# Changing a minibinder against a Gcp-like domain-containing protein, side chain by side chain

The target is a Gcp-like domain-containing protein from Verrucomicrobiota.

Target sequence: MQKTLVIDSSLGTTQVGLGFGMEGDCLTSETPTLESLFQLIDSLLQTHALSLDRLGAIVYCEGPGSTLGIRIACMAIRTWKMLFPTLKIYSYRNLECAWEAMGQPNATLYSPHNQNTLNRLQKIDGRFAWSVIEKATLAVNDSAYFVGPRNDLFSQYCPYSLQALMPFLQDSLMTEKQLCDIDAFVPLLS

Starting minibinder sequence: DRERRRQMRSTLSEVIKLGRIDPPLARPLLRALREVAEDAGDDDMEEDIDEGLERADDEIRRRRR

Every structure and every gain or loss in binding described here is a computer prediction, and none is an experimental observation.

## Design 1: leucine 18 to alanine

Changing leucine 18 to alanine in the binder's first helix is predicted to be highly deleterious. In the starting design, Leu18 rests against the target's Ile72, pairing two branched, nonpolar side chains. With alanine there, the binder has no reliable placement on the target.

Alanine suits a helix well, so the likelier problem is reach: its single methyl group probably cannot cover the surface that leucine buries. The starting design remains the current lead.

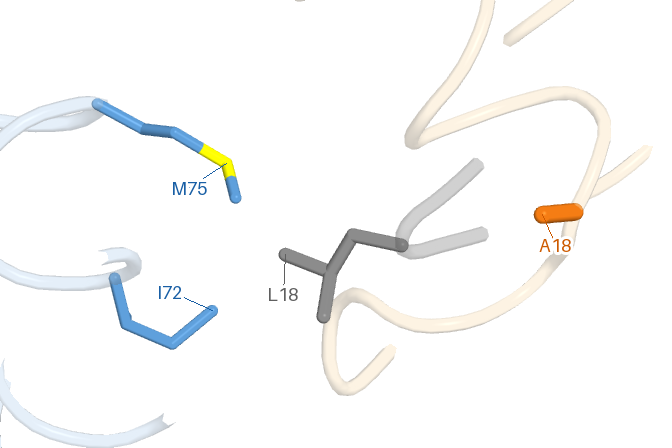
Leucine 18 to alanine, overlaid on the earlier design's pose, with the old side chain in gray, the new one in orange, and the target's Ile72 and Met75 in blue. Here and below, any dashes link polar atoms that lie close in one sampled model; some don't hold up in repeat predictions, and the text doesn't count them.

## Design 2: leucine 29 to asparagine

With leucine 29 changed to asparagine in the second helix, the design comes out far behind in the prediction. The binder's Leu29 lies against Phe38 and Ala76 of the target, whereas the asparagine version yields no dependable model of the complex.

The two side chains are broadly alike in shape, but asparagine ends in a polar amide. Burying that group costs it hydrogen bonds to water, which the side chains of Phe38 and Ala76 cannot replace. This mismatch plausibly explains the loss, and the change is dropped.

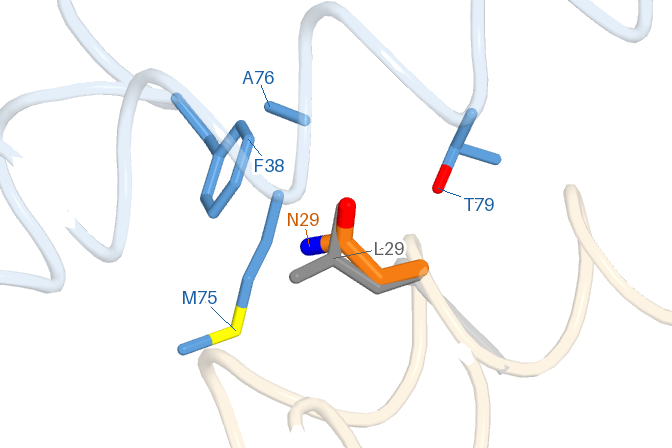
Leucine 29 to asparagine, placed on the earlier design's pose, with the target's Phe38, Met75, Ala76 and Thr79.

## Design 3: glutamine 7 to valine and valine 15 to isoleucine

Two changes in the first helix, glutamine 7 to valine and valine 15 to isoleucine, together outperform the current lead in silico. Both positions keep their partners. Val7 sits against the target's Leu179 and Cys180, as glutamine does, and Ile15 takes over valine's contact with the target's Met75.

Valine may match its nonpolar neighbors better than a polar glutamine, and isoleucine's extra carbon may fill the space beside Met75 more fully. Because the changes arrive together, neither can be given the credit alone. Both are carried forward in what is now the current lead.

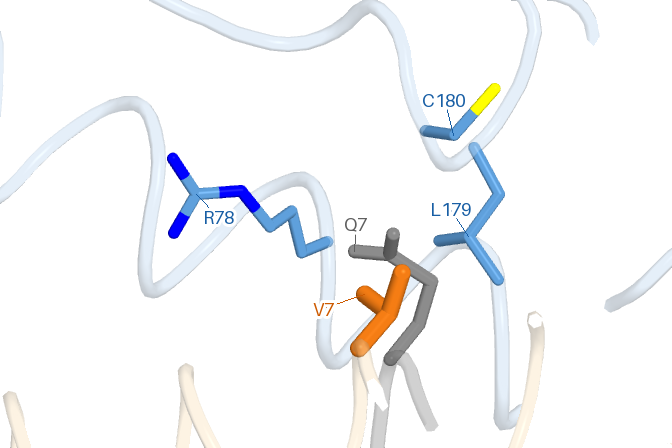
Glutamine 7 to valine, shown with the target's Arg78, Leu179 and Cys180.

## Design 4: leucine 29 to methionine

Changing leucine 29 to methionine is predicted to be harmful. Methionine keeps leucine's contacts with the target's Phe38 and Ala76 and also reaches Met75, so the contacts alone do not explain the setback.

One possibility is that the flexible, unbranched chain gives up more freedom on binding, or fits less snugly than leucine. Touching more of the target does not guarantee better predicted binding. Leu29 stays.

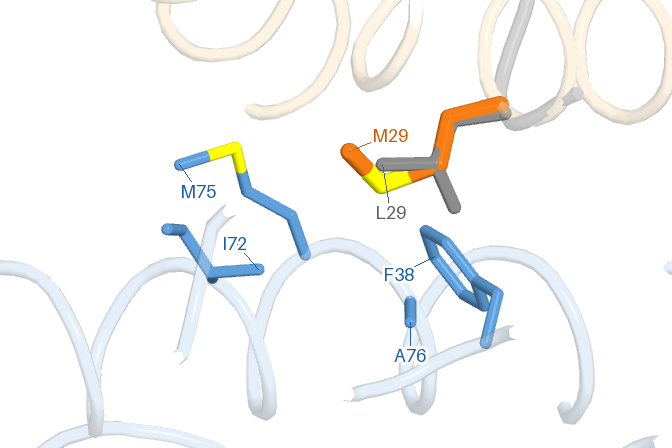
Leucine 29 to methionine among the target's Phe38, Ile72, Met75 and Ala76.

## Design 5: valine 7 to glycine

The design that changes valine 7 to glycine underperforms badly in silico. The binder's Val7 meets Leu179 and Cys180 of the target, and with glycine no trustworthy bound arrangement emerges.

Glycine has no side chain to offer those residues, and its flexible backbone tends to destabilize helices. Lost contact, a looser first helix or both could be responsible. The current lead keeps Val7.

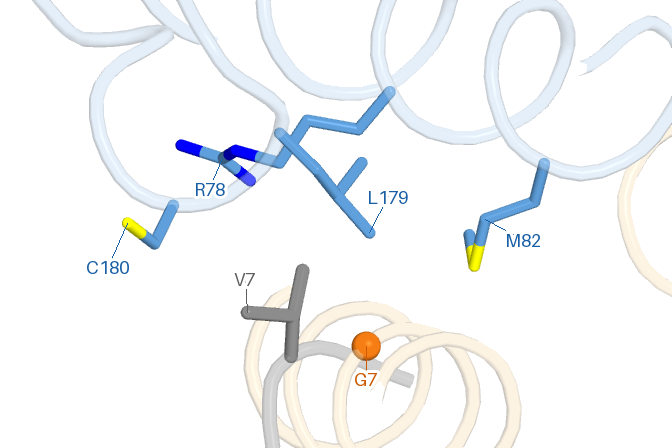
Valine 7 to glycine, with the target's Arg78, Met82, Leu179 and Cys180.

## Design 6: glutamate 14 to valine

A change of glutamate 14 to valine, in the first helix, is predicted to be very harmful. Glu14 does two jobs in the current lead: it lies along the target's Met75, and its negative carboxylate forms a salt bridge with the target's Arg78. The valine version cannot be positioned on the target with any certainty.

Valine might offer Met75 some nonpolar surface, but it has no charge to pair with arginine and is less at home in a helix. Losing the salt bridge is a likely part of the penalty, and Glu14 is retained.

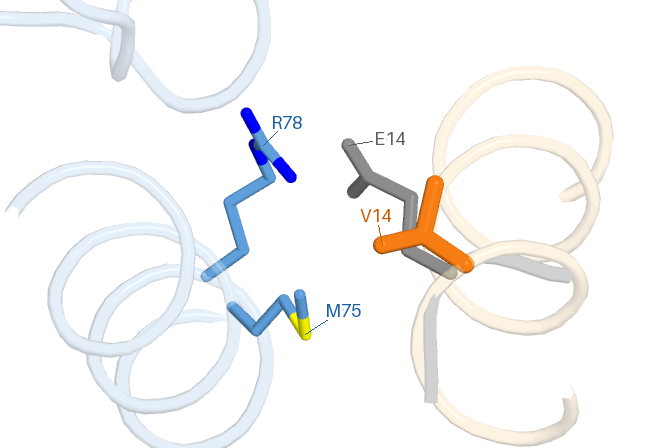
Glutamate 14 to valine, superimposed on the earlier design's pose, beside the target's Met75 and Arg78.

## Design 7: leucine 29 to alanine and valine 36 to isoleucine

Combining leucine 29 to alanine with valine 36 to isoleucine puts the design far behind in the prediction. Both positions are in the second helix, where Leu29 contacts the target's Phe38 and Ala76, and Val36 contacts its Met82 and Leu83. The prediction settles on no clear complex, so the new side chains' contacts are unknown.

Shrinking Leu29 is a reasonable suspect, given how that position responds in designs 2 and 4. However, the larger isoleucine could also crowd its neighbors, and this design cannot separate the effects. Neither change is kept.

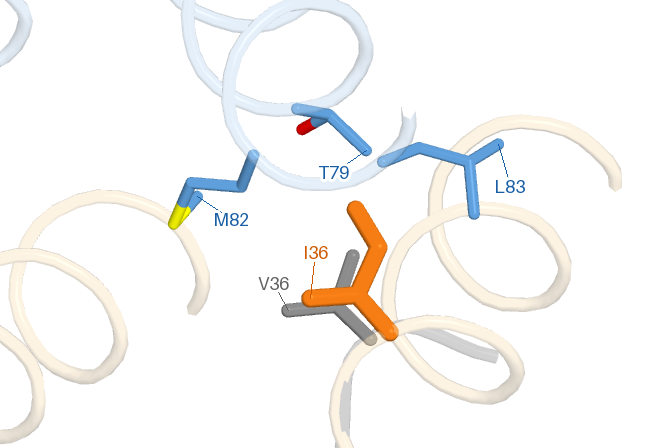
Valine 36 to isoleucine, overlaid on the earlier design's pose, with the target's Thr79, Met82 and Leu83.

## Design 8: aspartate 39 to glutamine

Changing aspartate 39 to glutamine in the second helix is predicted to be beneficial. Asp39 makes no consistent contact with the target, and Gln39 only grazes the target's Leu83.

So light a contact hardly explains the gain by itself. Glutamine is longer, uncharged and more favorable in a helix than aspartate, so it may steady the second helix or sit more comfortably at the rim of a nonpolar patch. This design becomes the current lead, carrying Val7, Ile15 and Gln39.

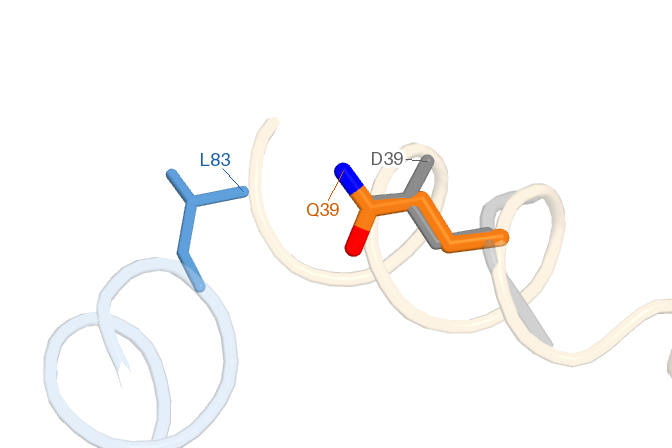
Aspartate 39 to glutamine, shown with the target's Leu83.

## Design 9: leucine 29 to phenylalanine

When leucine 29 is changed to phenylalanine, the design underperforms by a wide margin in silico. In the model of the current lead, Leu29 touches the target's Met75 as well as Phe38 and Ala76. Phenylalanine keeps these partners and adds Ile72.

As with methionine, a wider set of contacts accompanies weaker predicted binding. The rigid ring may be too bulky for this space and keep the surrounding surfaces from seating well. Shape appears to matter here along with nonpolar character, and the current lead is unchanged.

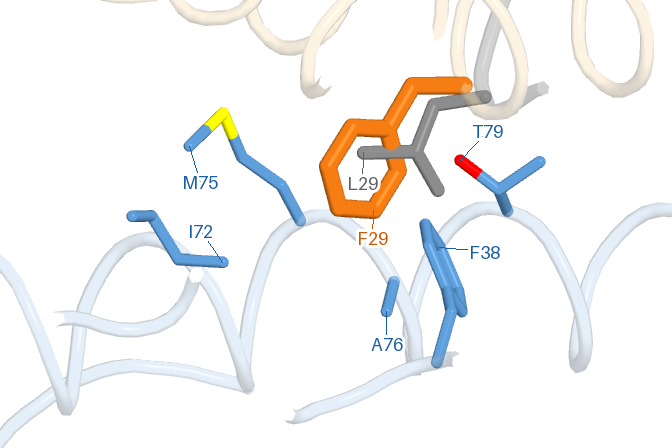
Leucine 29 to phenylalanine amid the target's Phe38, Ile72, Met75, Ala76 and Thr79.

## Design 10: leucine 29 to phenylalanine and glutamine 39 to valine

Pairing leucine 29 to phenylalanine with glutamine 39 to valine is predicted to be strongly deleterious. Before the changes, Leu29 nestles among the target's Phe38, Met75 and Ala76, while Gln39 brushes its Leu83. Afterward, there is no credible binding position to examine.

Design 9 shows that the phenylalanine alone is enough for a large predicted loss. Valine at position 39 does not rescue it, though its own effect remains unknown. Both changes are discarded.

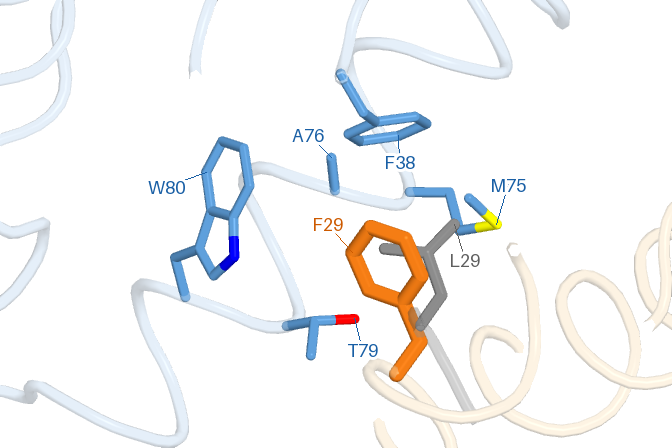
Leucine 29 to phenylalanine, with the target's Phe38, Met75, Ala76, Thr79 and Trp80.

## Design 11: glutamate 14 to asparagine and isoleucine 21 to glutamate

This design changes glutamate 14 to asparagine and isoleucine 21 to glutamate, and it comes out far behind in the prediction. Of these first-helix residues, Glu14 engages the target's Met75 and Arg78, while Ile21 has no regular partner on the target. How the changed binder would dock is left unresolved.

Neutral asparagine cannot form the salt bridge to Arg78, which would fit the loss with valine in design 6. Yet a new charge at position 21 could also disturb the binder itself, so the blame cannot be assigned to one change. The current lead takes neither.

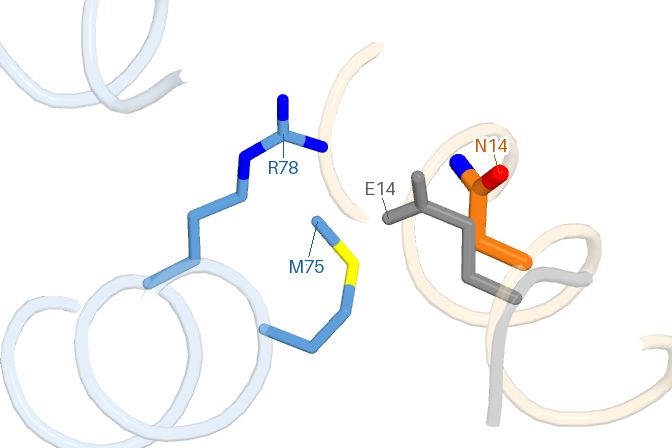
Glutamate 14 to asparagine beside the target's Met75 and Arg78.

## Design 12: glutamate 14 to aspartate

Changing glutamate 14 to aspartate is predicted to be neutral. Although shorter by one carbon, Asp14 preserves both the contact with the target's Met75 and the salt bridge to its Arg78.

Read alongside the valine and asparagine designs, this suggests that negative charge matters more at this position than exact length. With no clear gain from aspartate, the current lead keeps glutamate.

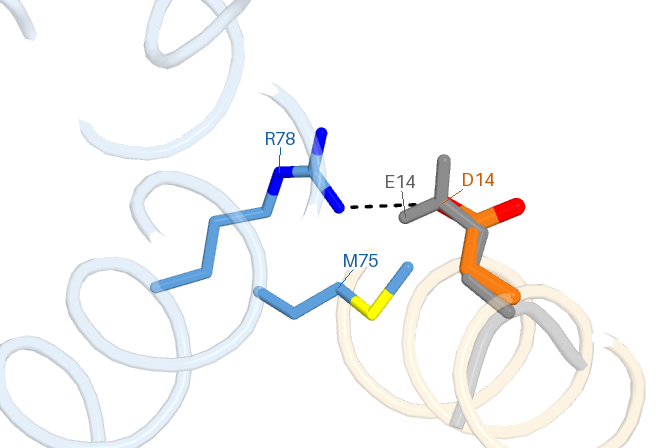
Glutamate 14 to aspartate, shown with the target's Met75 and Arg78.

## Design 13: valine 36 to tryptophan

With valine 36 changed to tryptophan, the design greatly underperforms in silico. Val36 fits against both Met82 and Leu83 of the target, whereas Trp36 retains only Met82. The effects also spread to the binder's first helix: Arg4 loses its hydrogen bond to the backbone of the target's Met82, and Thr11 gains one to the target's Arg78.

These shifts suggest that the large ring system alters how the whole binder sits, at a cost that the new hydrogen bond does not repay. Val36 stays.

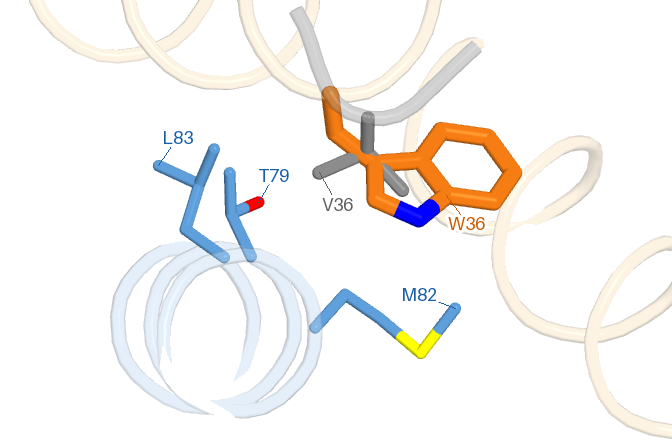
Valine 36 to tryptophan, with the target's Thr79, Met82 and Leu83.

## Design 14: leucine 18 to tyrosine

A change of leucine 18 to tyrosine is predicted to be harmless, leaving the design about level with the current lead. Where Leu18 leans on the target's Ile72, Tyr18 meets its Leu68 and Met75 instead.

The new contacts seem to compensate for the old one. Given the large loss with alanine in design 1, position 18 probably needs enough bulk to reach this nonpolar surface, with some latitude in where it lands. Tyrosine brings no clear advantage and is not carried forward.

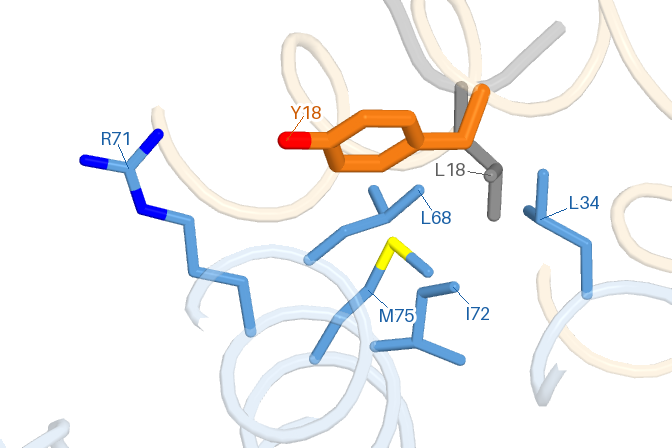
Leucine 18 to tyrosine, with the target's Leu34, Leu68, Arg71, Ile72 and Met75.

## Design 15: proline 28 to histidine

Changing proline 28 to histidine in the second helix brings the design out ahead in the prediction. Pro28 touches the target's Phe38 in the starting design but has no persistent target contact in the current lead. His28 rests against Phe38.

Histidine reaches farther than proline, and its flat ring is a plausible partner for an aromatic side chain. Replacing proline also restores a backbone amide hydrogen, which might help the helix. The change is kept.

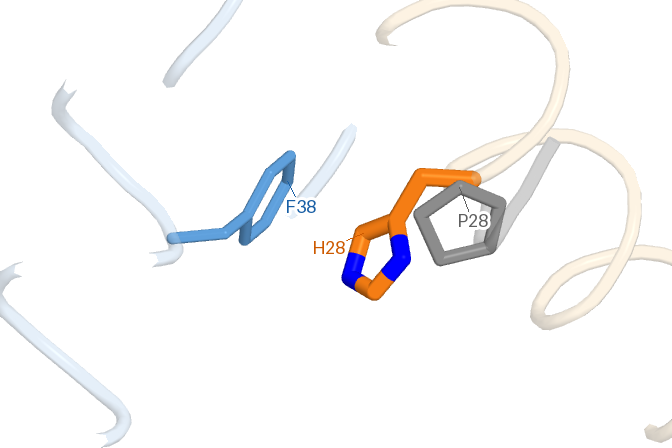
Proline 28 to histidine beside the target's Phe38.

## The final design

Design 15 is the best overall and comes out far ahead of the starting design in the prediction, with an interface that is modelled with confidence. It carries glutamine 7 to valine, valine 15 to isoleucine, proline 28 to histidine and aspartate 39 to glutamine.

Final sequence: DRERRRVMRSTLSEIIKLGRIDPPLARHLLRALREVAEQAGDDDMEEDIDEGLERADDEIRRRRR

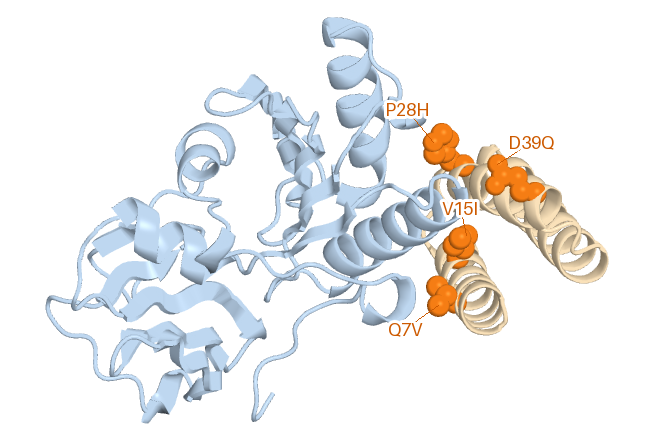
The whole final complex, with the target in pale blue, the binder in pale orange, and the side chains that differ from the start as orange spheres.

## What this target wants from a binder

The predictions favor two helices presenting mostly nonpolar side chains to a helical target surface that runs from Phe38 and Ile72 through Met75 to Met82 and Leu83. At binder position 29 they favor leucine, facing the target's Phe38, Met75 and Ala76, over polar, more flexible or aromatic replacements. At position 36, compact valine suits the target's Met82 and Leu83 far better than tryptophan. Position 18 accepts leucine or tyrosine but appears to need their bulk. At position 14, the preference is for an acid, either glutamate or aspartate, paired with the target's Arg78.

The predicted gains come from Val7 and Ile15 taken together, the former by the target's Leu179 and Cys180 and the latter on its Met75, from His28 against its Phe38, and from Gln39 at the rim. The binder's Glu3, Arg4, Met8, Thr11, Leu25 and Leu33 also contact the target in the final model, but their preferences are untested.

Overall, the predictions favor keeping the central nonpolar contacts and the salt bridge while making modest adjustments around them. They argue against trimming positions 7 and 18 to tiny residues, removing the charge at 14, or placing large rings at 29 and 36.